# Mutations in a nanobody directed at a VOC domain-containing protein

The surface covered by the nanobody lay on a VOC domain-containing protein and was made up of helices, loops and short stretches of strand. It mixed acidic side chains with nonpolar ones such as alanine, proline and leucine.

Target sequence: MKPPSAIMETALYTDDLDAAEAFYRDVFGLEVVRRLPGQFVFFRCGRQMLLIFDPQQSGRANPDNPIPRHGAVGQGHFCFYAKDKSEVDAWKARFETLGIPLEHYHRWPNDSYSVYIRDPAGNSVEVGEGKLWGFE

Starting nanobody (VHH, 113 residues): DVQLVESGGGLVQPGGSLRLSCAASESISSKKNIAWYRQGPGEQRELVAVIRSGGSIRYADSVKGRFTISRDNAKNMVYLLMSNLRPEDTAVYYCNRLNYLPWGQGTQVTVSS

Computed backbone of the complex, before any changes:
């Protein structure tokens, strides 16, 4: 059996689902694939999914829902892929134009760049060059 | 959709106090994270204080101990009490849901002798 070749889903948690929906849709242009008010919103991102849950719902015991419970307290993190520094800088400029506070802009030892912001729940959102991990 | 309007800005001397108000167009529920931000001349917008839906509160290090955020759900209000003001606190202050678009007009705070 070969090792898995991809992560299909990233899950994050929020206490304000409609703010999270607006953020990922309007800042990043992600397509909402499915939503259930008060419970979750799911976005497509290429061949991957970004799943945003209210942890009060995803962690709650529910005998009518066979899917195992999950939830987290605190802030998560994930990184959107950027093909090069030019793309990272374009996202940085967009965040500045939108009035979204930049938390950090970083040059890694291998000369790759990342920019960091926070989503409405305080999750850390990075846009980083694939070069960081040797991608293309 | 919750509409948030900032007010209470003005001119104040260093060391003075000011209370900003954030009026909601509808009920501010325990499910909303509400934050104050500020943007000084030529600066990036920065988070100043947040009151989360669960009641937890965080402050930027630059204002901790001087600013107090509070919420009055019965009046649909969020407040920022600013004490011991410094010239560096001069900015347009915005009340918003955390990183939510669009932004309101803000309220100007000027700390000057």
């Amino acid at each position: 059996m070969k090792p898995p070749s991809a992560i299909m889903e990233t899950a994050l948690y929020t206490d304000d689902l409609d703010a999270a929906e607006a953020f990922y849709r309007d800042v990043f242009g992600l397509e909402v694939v499915r939503r259930l008010p008060g419970q979750f919103v799911f976005f497509r991102c290429g061949r991957q999914m970004l799943l945003i849950f209210d942890p009060q719902q995803s962690g709650r015991a529910n005998p009518d829902n066979p899917i195992p419970r999950h939830g987290a307290v605190g802030q998560g993190h994930f990184c959107f892929y950027a093909k090069d520094k030019s793309e990272v800088d374009a996202w940085k400029a967009r965040f500045e134009t939108l009035g979204i506070p930049l938390e950090h802009y970083h040059r890694w030892p291998n000369d790759s760049y990342s920019v960091y912001i926070r989503d409405p729940a305080g999750n850390s959102v990075e846009v980083g060059e694939g070069k960081l991990w040797g991608f293309e | 959709d919750v509409q948030l309007v900032e007010s209470g800005g003005g001119l104040v001397q260093p060391g003075g106090s000011l209370r900003l108000s954030c009026a909601a167009s509808e009920s501010i529920s325990s499910k909303k994270n509400i934050a104050w931000y500020r943007q000084g001349p030529g600066e990036q917008r920065e988070l100043v204080a947040v009151i989360r839906s669960g009641g937890s509160i965080r402050y930027a290090d630059s204002v901790k101990g001087r600013f107090t955020i509070s919420r009055d759900n019965a009046k649909n209000m969020v407040y920022l009490l600013m004490s011991n003001l410094r010239p560096e606190d001069t900015a347009v202050y915005y009340c918003n849901r955390l990183n939510y678009l669009p932004w309101g007009q803000g309220t100007q705070v000027t700390v000057s002798s």

Structures and effects on binding all came from a model that predicts and scores interfaces, and none was measured. Residues are numbered sequentially along each chain, not by an antibody scheme. Each step mutated the current lead, meaning the best design so far, and was compared with it. The starting nanobody, the first lead, could not be placed confidently on the target.

## Step 1: R58K and Y100D

The predicted effect of R58K in CDR2 with Y100D in CDR3 was negative. The first mutation kept a positive charge, and the second replaced an aromatic ring with an acid. Neither design had a reliable pose, so contacts could not explain the result.

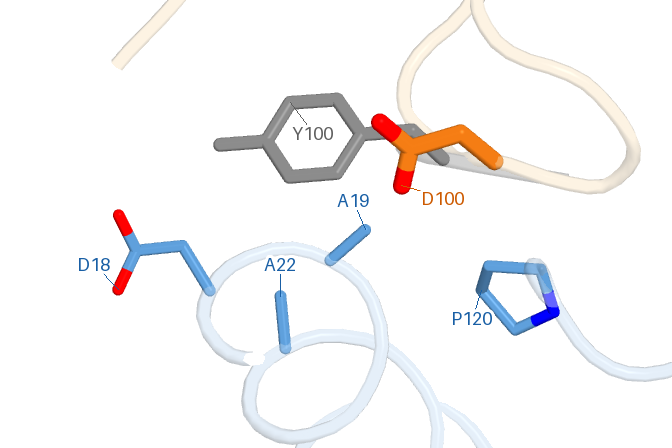
Y100D with target D18, A19, A22 and P120, showing the old side chain in gray, the new one in orange and target residues in blue. Each close-up shows one of several predicted models, with close polar atoms joined by dashes; the text follows the consensus of the predictions, so the two can differ.

## Step 2: S53V, R97P and N99L

With S53V in CDR2 and R97P and N99L in CDR3, the design came out behind in the prediction. Three polar side chains became nonpolar, and the binding position remained uncertain.

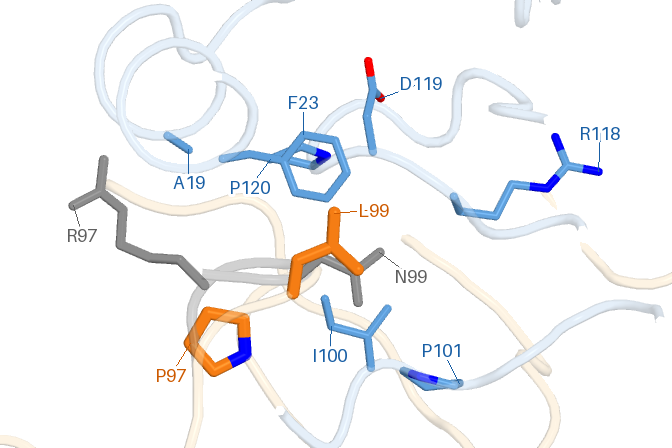
N99L and R97P with target A19, F23, I100 and R118 to P120.

## Step 3: K32F and N99G

Computed binding went down with K32F in CDR1 and N99G in CDR3. One traded a charge for a ring and the other removed a side chain, but again there was no dependable interface to interpret.

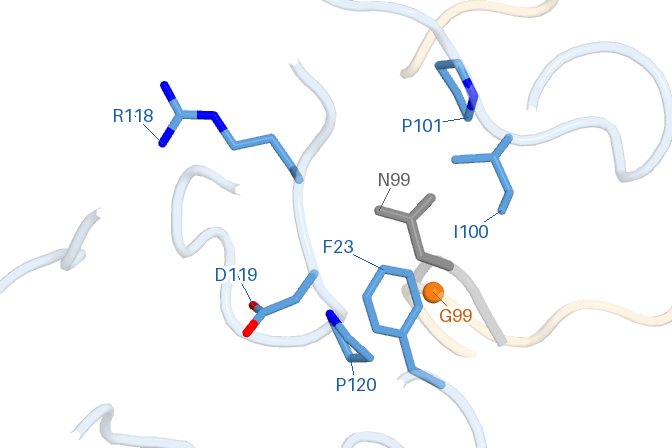
N99G with target F23, I100, P101 and R118 to P120.

## Step 4: R52L, R58D and R97W

The variant carrying R52L and R58D in CDR2 and R97W in CDR3 was inferior by the score. Losing three arginines might be unfavorable against an acidic surface, but no trustworthy pose supported that idea. The starting nanobody remained the current lead.

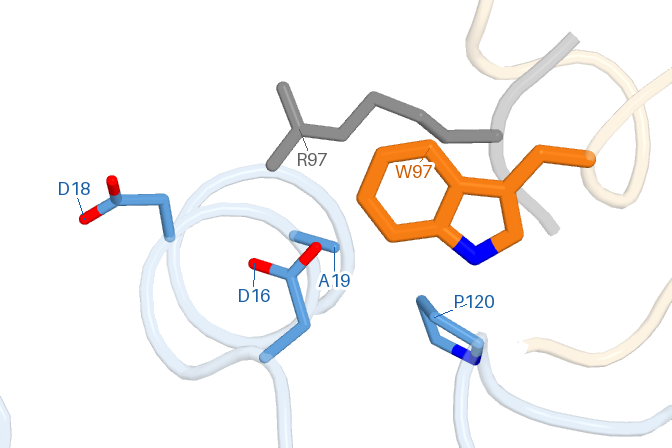
R97W with target D16, D18, A19 and P120.

## Step 5: S53A, L98I and L101I

S53A in CDR2, combined with L98I and L101I in CDR3, came out ahead in the prediction and became the current lead. The nanobody now had a defined pose. Its I98 rested on target P120 and its I101 on target L98, while its A53 made no consistent contact. These nonpolar pairings plausibly helped seat CDR3, although no single mutation could be credited.

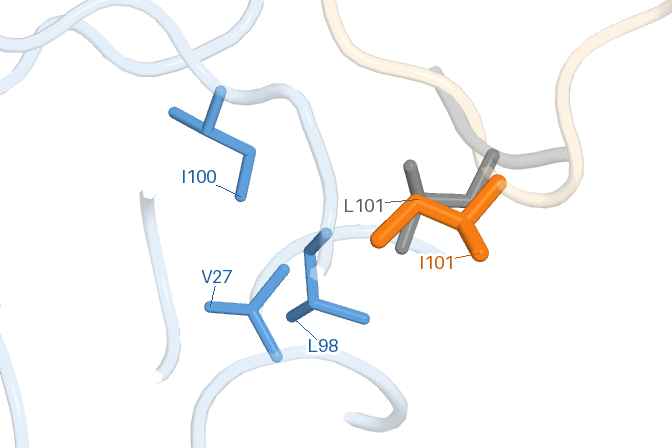
L101I with target V27, L98 and I100.

## Step 6: K31R and A53S

Computed binding went up sharply with K31R in CDR1 and A53S, which restored the original serine. Neither position had held a steady contact before. Binder R31 now formed salt bridges with target D15 and D54, lay against D15 and hydrogen-bonded to its backbone. Binder S53 also hydrogen-bonded to target D15. Arginine spreads its charge over several hydrogen-bond donors, which probably suited these clustered acids.

The surrounding interface shifted too. Binder N33 exchanged its hydrogen bond to target D15 for one to the target P120 backbone, and binder R97 and N99 settled against target A19 and I100, respectively. Salt bridges from binder K32 to target D18 and from binder R52 to target D15 were lost. Both mutations were carried forward.

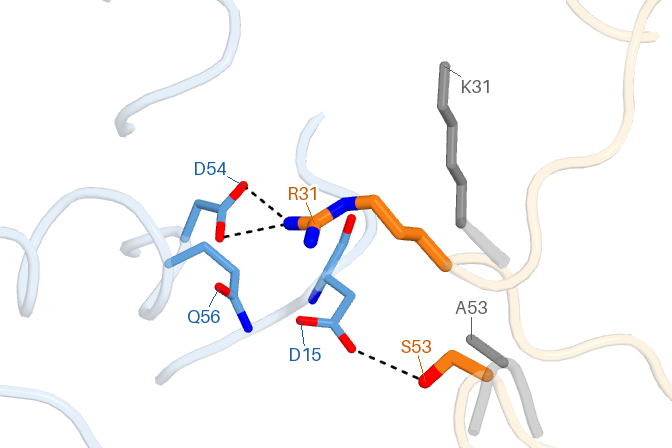
K31R and A53S with target D15, D54 and Q56, the old binder laid onto the new pose.

## Step 7: R52P, S53E and I101A

R52P, S53E and I101A together had a strongly negative predicted effect, and the pose became unreliable. Binder R52 had only grazed the target, but S53 had bonded to target D15 and I101 had lain against target L98. Glutamate may have repelled the aspartate, alanine offered less nonpolar surface, and proline could have distorted CDR2.

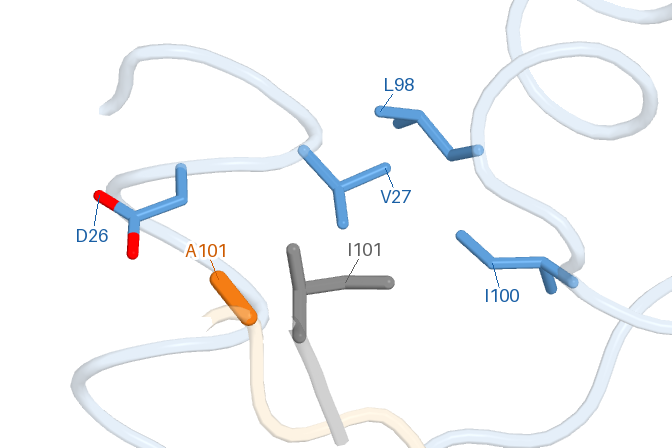
I101A with target D26, V27, L98 and I100.

## Step 8: N33E, Y100I and I101Y

A design with N33E, Y100I and I101Y fell far behind in the prediction and could no longer be placed with confidence. In the current lead, N33 bonded to the target P120 backbone, Y100 covered target A19 and A22, and I101 met target L98. Glutamate lacks asparagine's donor group, and moving the ring along CDR3 may have spoiled the fit.

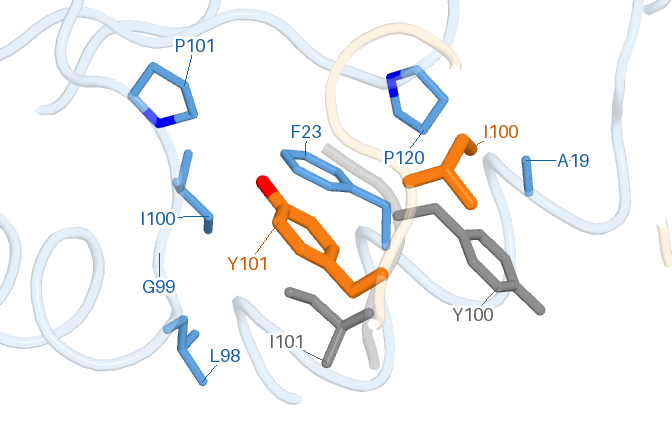
Y100I and I101Y with target A19, F23, L98, I100 and P120.

## Step 9: R52M and I98F

R52M with I98F was expected to give a stronger binder, and this became the current lead. Binder M52, like the arginine, only brushed target Q75, A121 and G122. Binder F98 reached target R118 and G122 as well as P120, the isoleucine's only partner, while binder R97 lost its packing on target A19. The broader reach of the flat ring was a plausible reason for the gain, though a contribution from M52 could not be excluded.

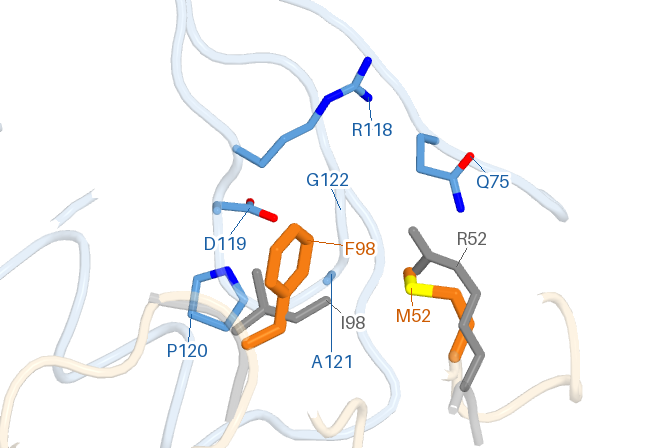
I98F and R52M with target Q75 and R118 to G122.

## Step 10: R31K and Y100F

The R31K and Y100F pair was inferior by the score. In the current lead, R31 engaged target D15 and D54 and also hydrogen-bonded to target Q56, whereas lysine only skimmed target D15 and D16. Binder F100 kept the tyrosine's contact with target A19, and binder K32 gained packing and a salt bridge with target D16. The lost arginine network seemed the likelier cause.

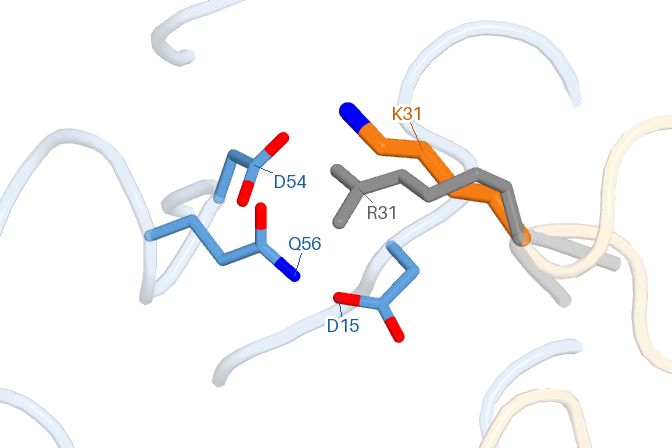
R31K with target D15, D54 and Q56.

## Step 11: R31K and F98L

Computed binding went down when R31K was paired with F98L. Binder K31 lay against target D15 without the arginine's polar bonds, and binder L98 touched target P120 but not R118 or G122. New packing of binder K32 on target D16 apparently did not compensate.

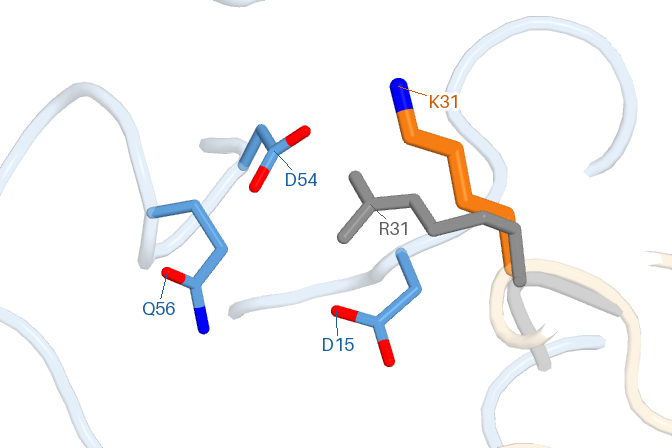
R31K with target D15, D54 and Q56.

## Step 12: N33I and S53R

N33I with S53R was expected to make a weaker binder. Binder I33 leaned on target A121 but could not supply the hydrogen bond to the P120 backbone. Binder R53 replaced the serine's hydrogen bond with packing and a salt bridge on target D15, and binder K32 paired with target D16. Meanwhile, binder R31 lost its hydrogen bonds to the target D15 backbone and Q56, perhaps because a second arginine crowded it.

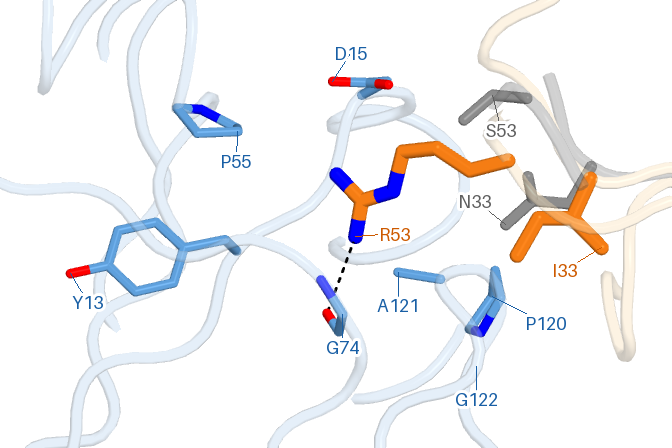
S53R and N33I with target Y13, D15, P55, P120 and A121.

## Step 13: N33R, M52F and I101T

The predicted effect of N33R, M52F and I101T was strongly negative, leaving no dependable pose. Binder M52 had been peripheral, but N33 had bonded to the target P120 backbone and I101 had sat against target L98 and I100. Added bulk at 33 or 52, or a smaller, polar threonine on that nonpolar patch, could have been responsible.

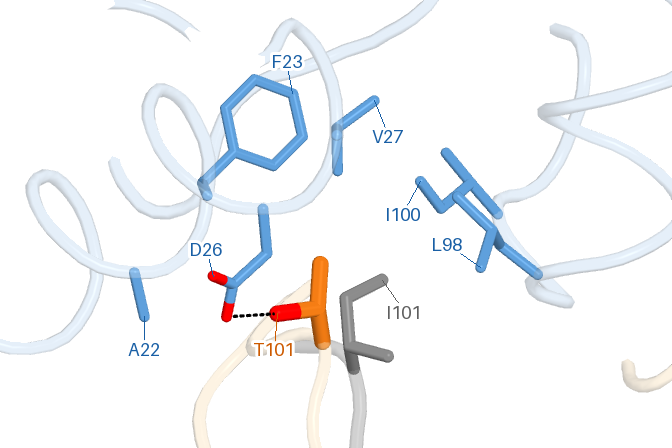
I101T with target F23, V27, L98 and I100.

## Step 14: R31S and F98L

R31S with F98L came out far behind in the prediction. Binder S31 kept only packing on target D15, and binder L98 only the contact with target P120. The design differed from that of step 11 solely at position 31, so the larger loss suggested that lysine's charge or length had retained some value.

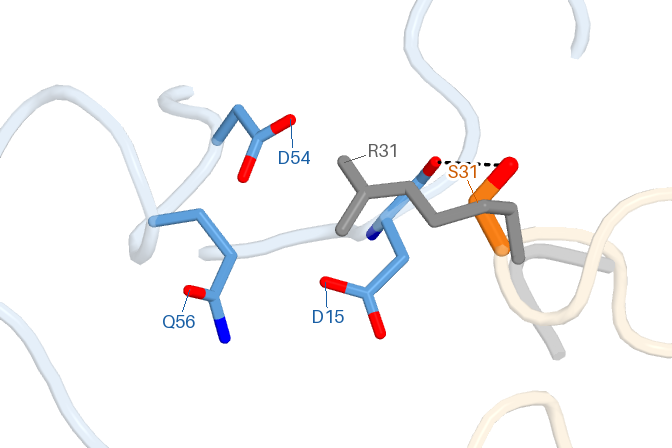
R31S with target D15, D54 and Q56.

## Step 15: R31K and F98M

Computed binding dropped steeply with R31K and F98M. Of the arginine's contacts, binder K31 kept only the salt bridge to target D54, while binder K32 gained packing on target D16. Binder M98 reached the same target residues as the ring, R118, P120 and G122, yet the loss exceeded that with leucine in step 11. The contacts did not explain this difference.

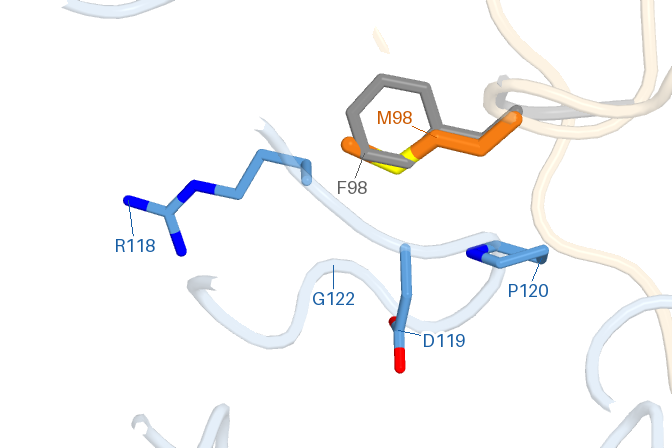
F98M with target R118, D119, P120 and G122.

## Step 16: R31K and K32H

Combining R31K with K32H left the design behind in the prediction. Binder H32 grazed target D16 much as the lysine had, while binder K31 retained only packing on target D15. With binder F98 intact, this pointed again to the arginine's polar bonds, although the histidine's effect was not isolated.

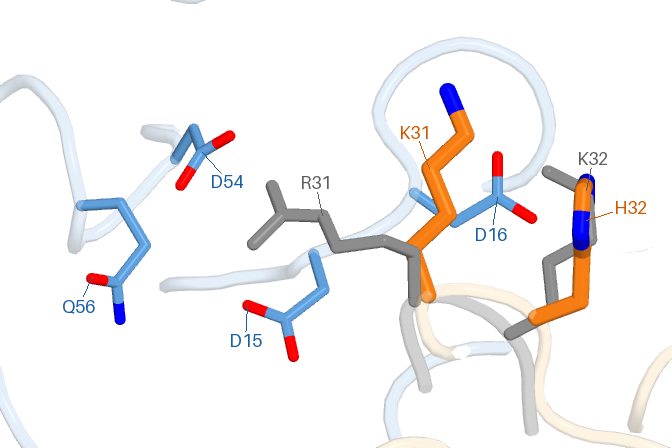
R31K and K32H with target D15, D16, D54 and Q56.

## Step 17: F98Q and Y100R

The F98Q and Y100R variant was expected to be a much weaker binder. Binder Q98 touched only target P120, and binder R100 lay on target A22 in place of A19. Binder N99 and I101 picked up target F23 and D26, respectively. However, binder R31 lost its packing and salt bridge with target D15, and framework Q44 its packing on target E96. Replacing both rings with polar side chains may have shifted the whole interface.

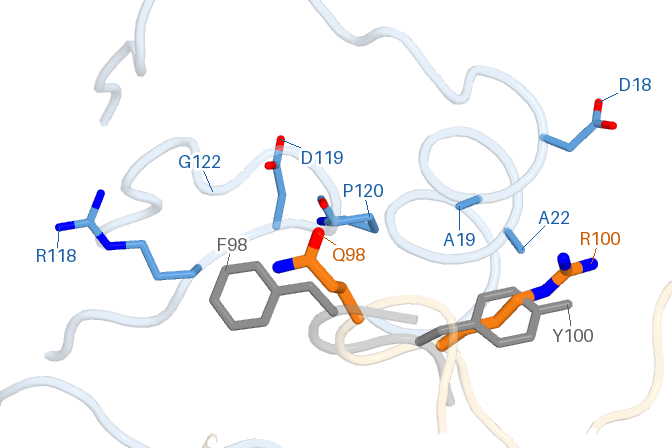
F98Q and Y100R with target A19, A22, R118, P120 and G122.

## The best design

The design from step 9 was the best overall. It differed from the start by K31R, R52M, L98F and L101I, was far superior by the score and had a confidently predicted interface.

Its sequence: DVQLVESGGGLVQPGGSLRLSCAASESISSRKNIAWYRQGPGEQRELVAVIMSGGSIRYADSVKGRFTISRDNAKNMVYLLMSNLRPEDTAVYYCNRFNYIPWGQGTQVTVSS

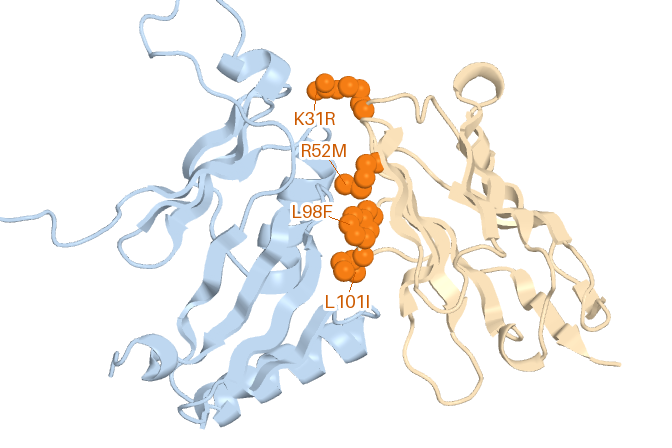
The whole final complex, with the target in pale blue, the binder in pale orange and side chains that differ from the start as orange spheres.

## What the predictions favored on this target

At the acidic patch of target D15 and D54, the predictions favored arginine at binder position 31, with a small serine at 53 also bonding to target D15. Asparagine at binder 33 supplied a hydrogen bond to the target P120 backbone. In CDR3, they favored phenylalanine at 98 over target R118, P120 and G122, tyrosine at 100 on target A19, and isoleucine at 101 against target L98 and I100.

Several contacts present in the best design were not probed by mutating them in a defined pose. Binder R97 formed a salt bridge with target D16, and binder N99 bonded to the target R118 backbone. From the framework, Y37 met target P101, Q44 engaged target E96, and W103 bonded to the target L98 backbone and rested on G99.

Every mutation was tested in combination, so individual preferences remained inferences. With that limit, the predictions argued against lysine or serine at binder 31, replacing the ring at 98, long charged side chains at 33 or 53, arginine at 100, and small or polar residues at 101. New salt bridges did not appear to make up for disturbing the bonds of binder R31.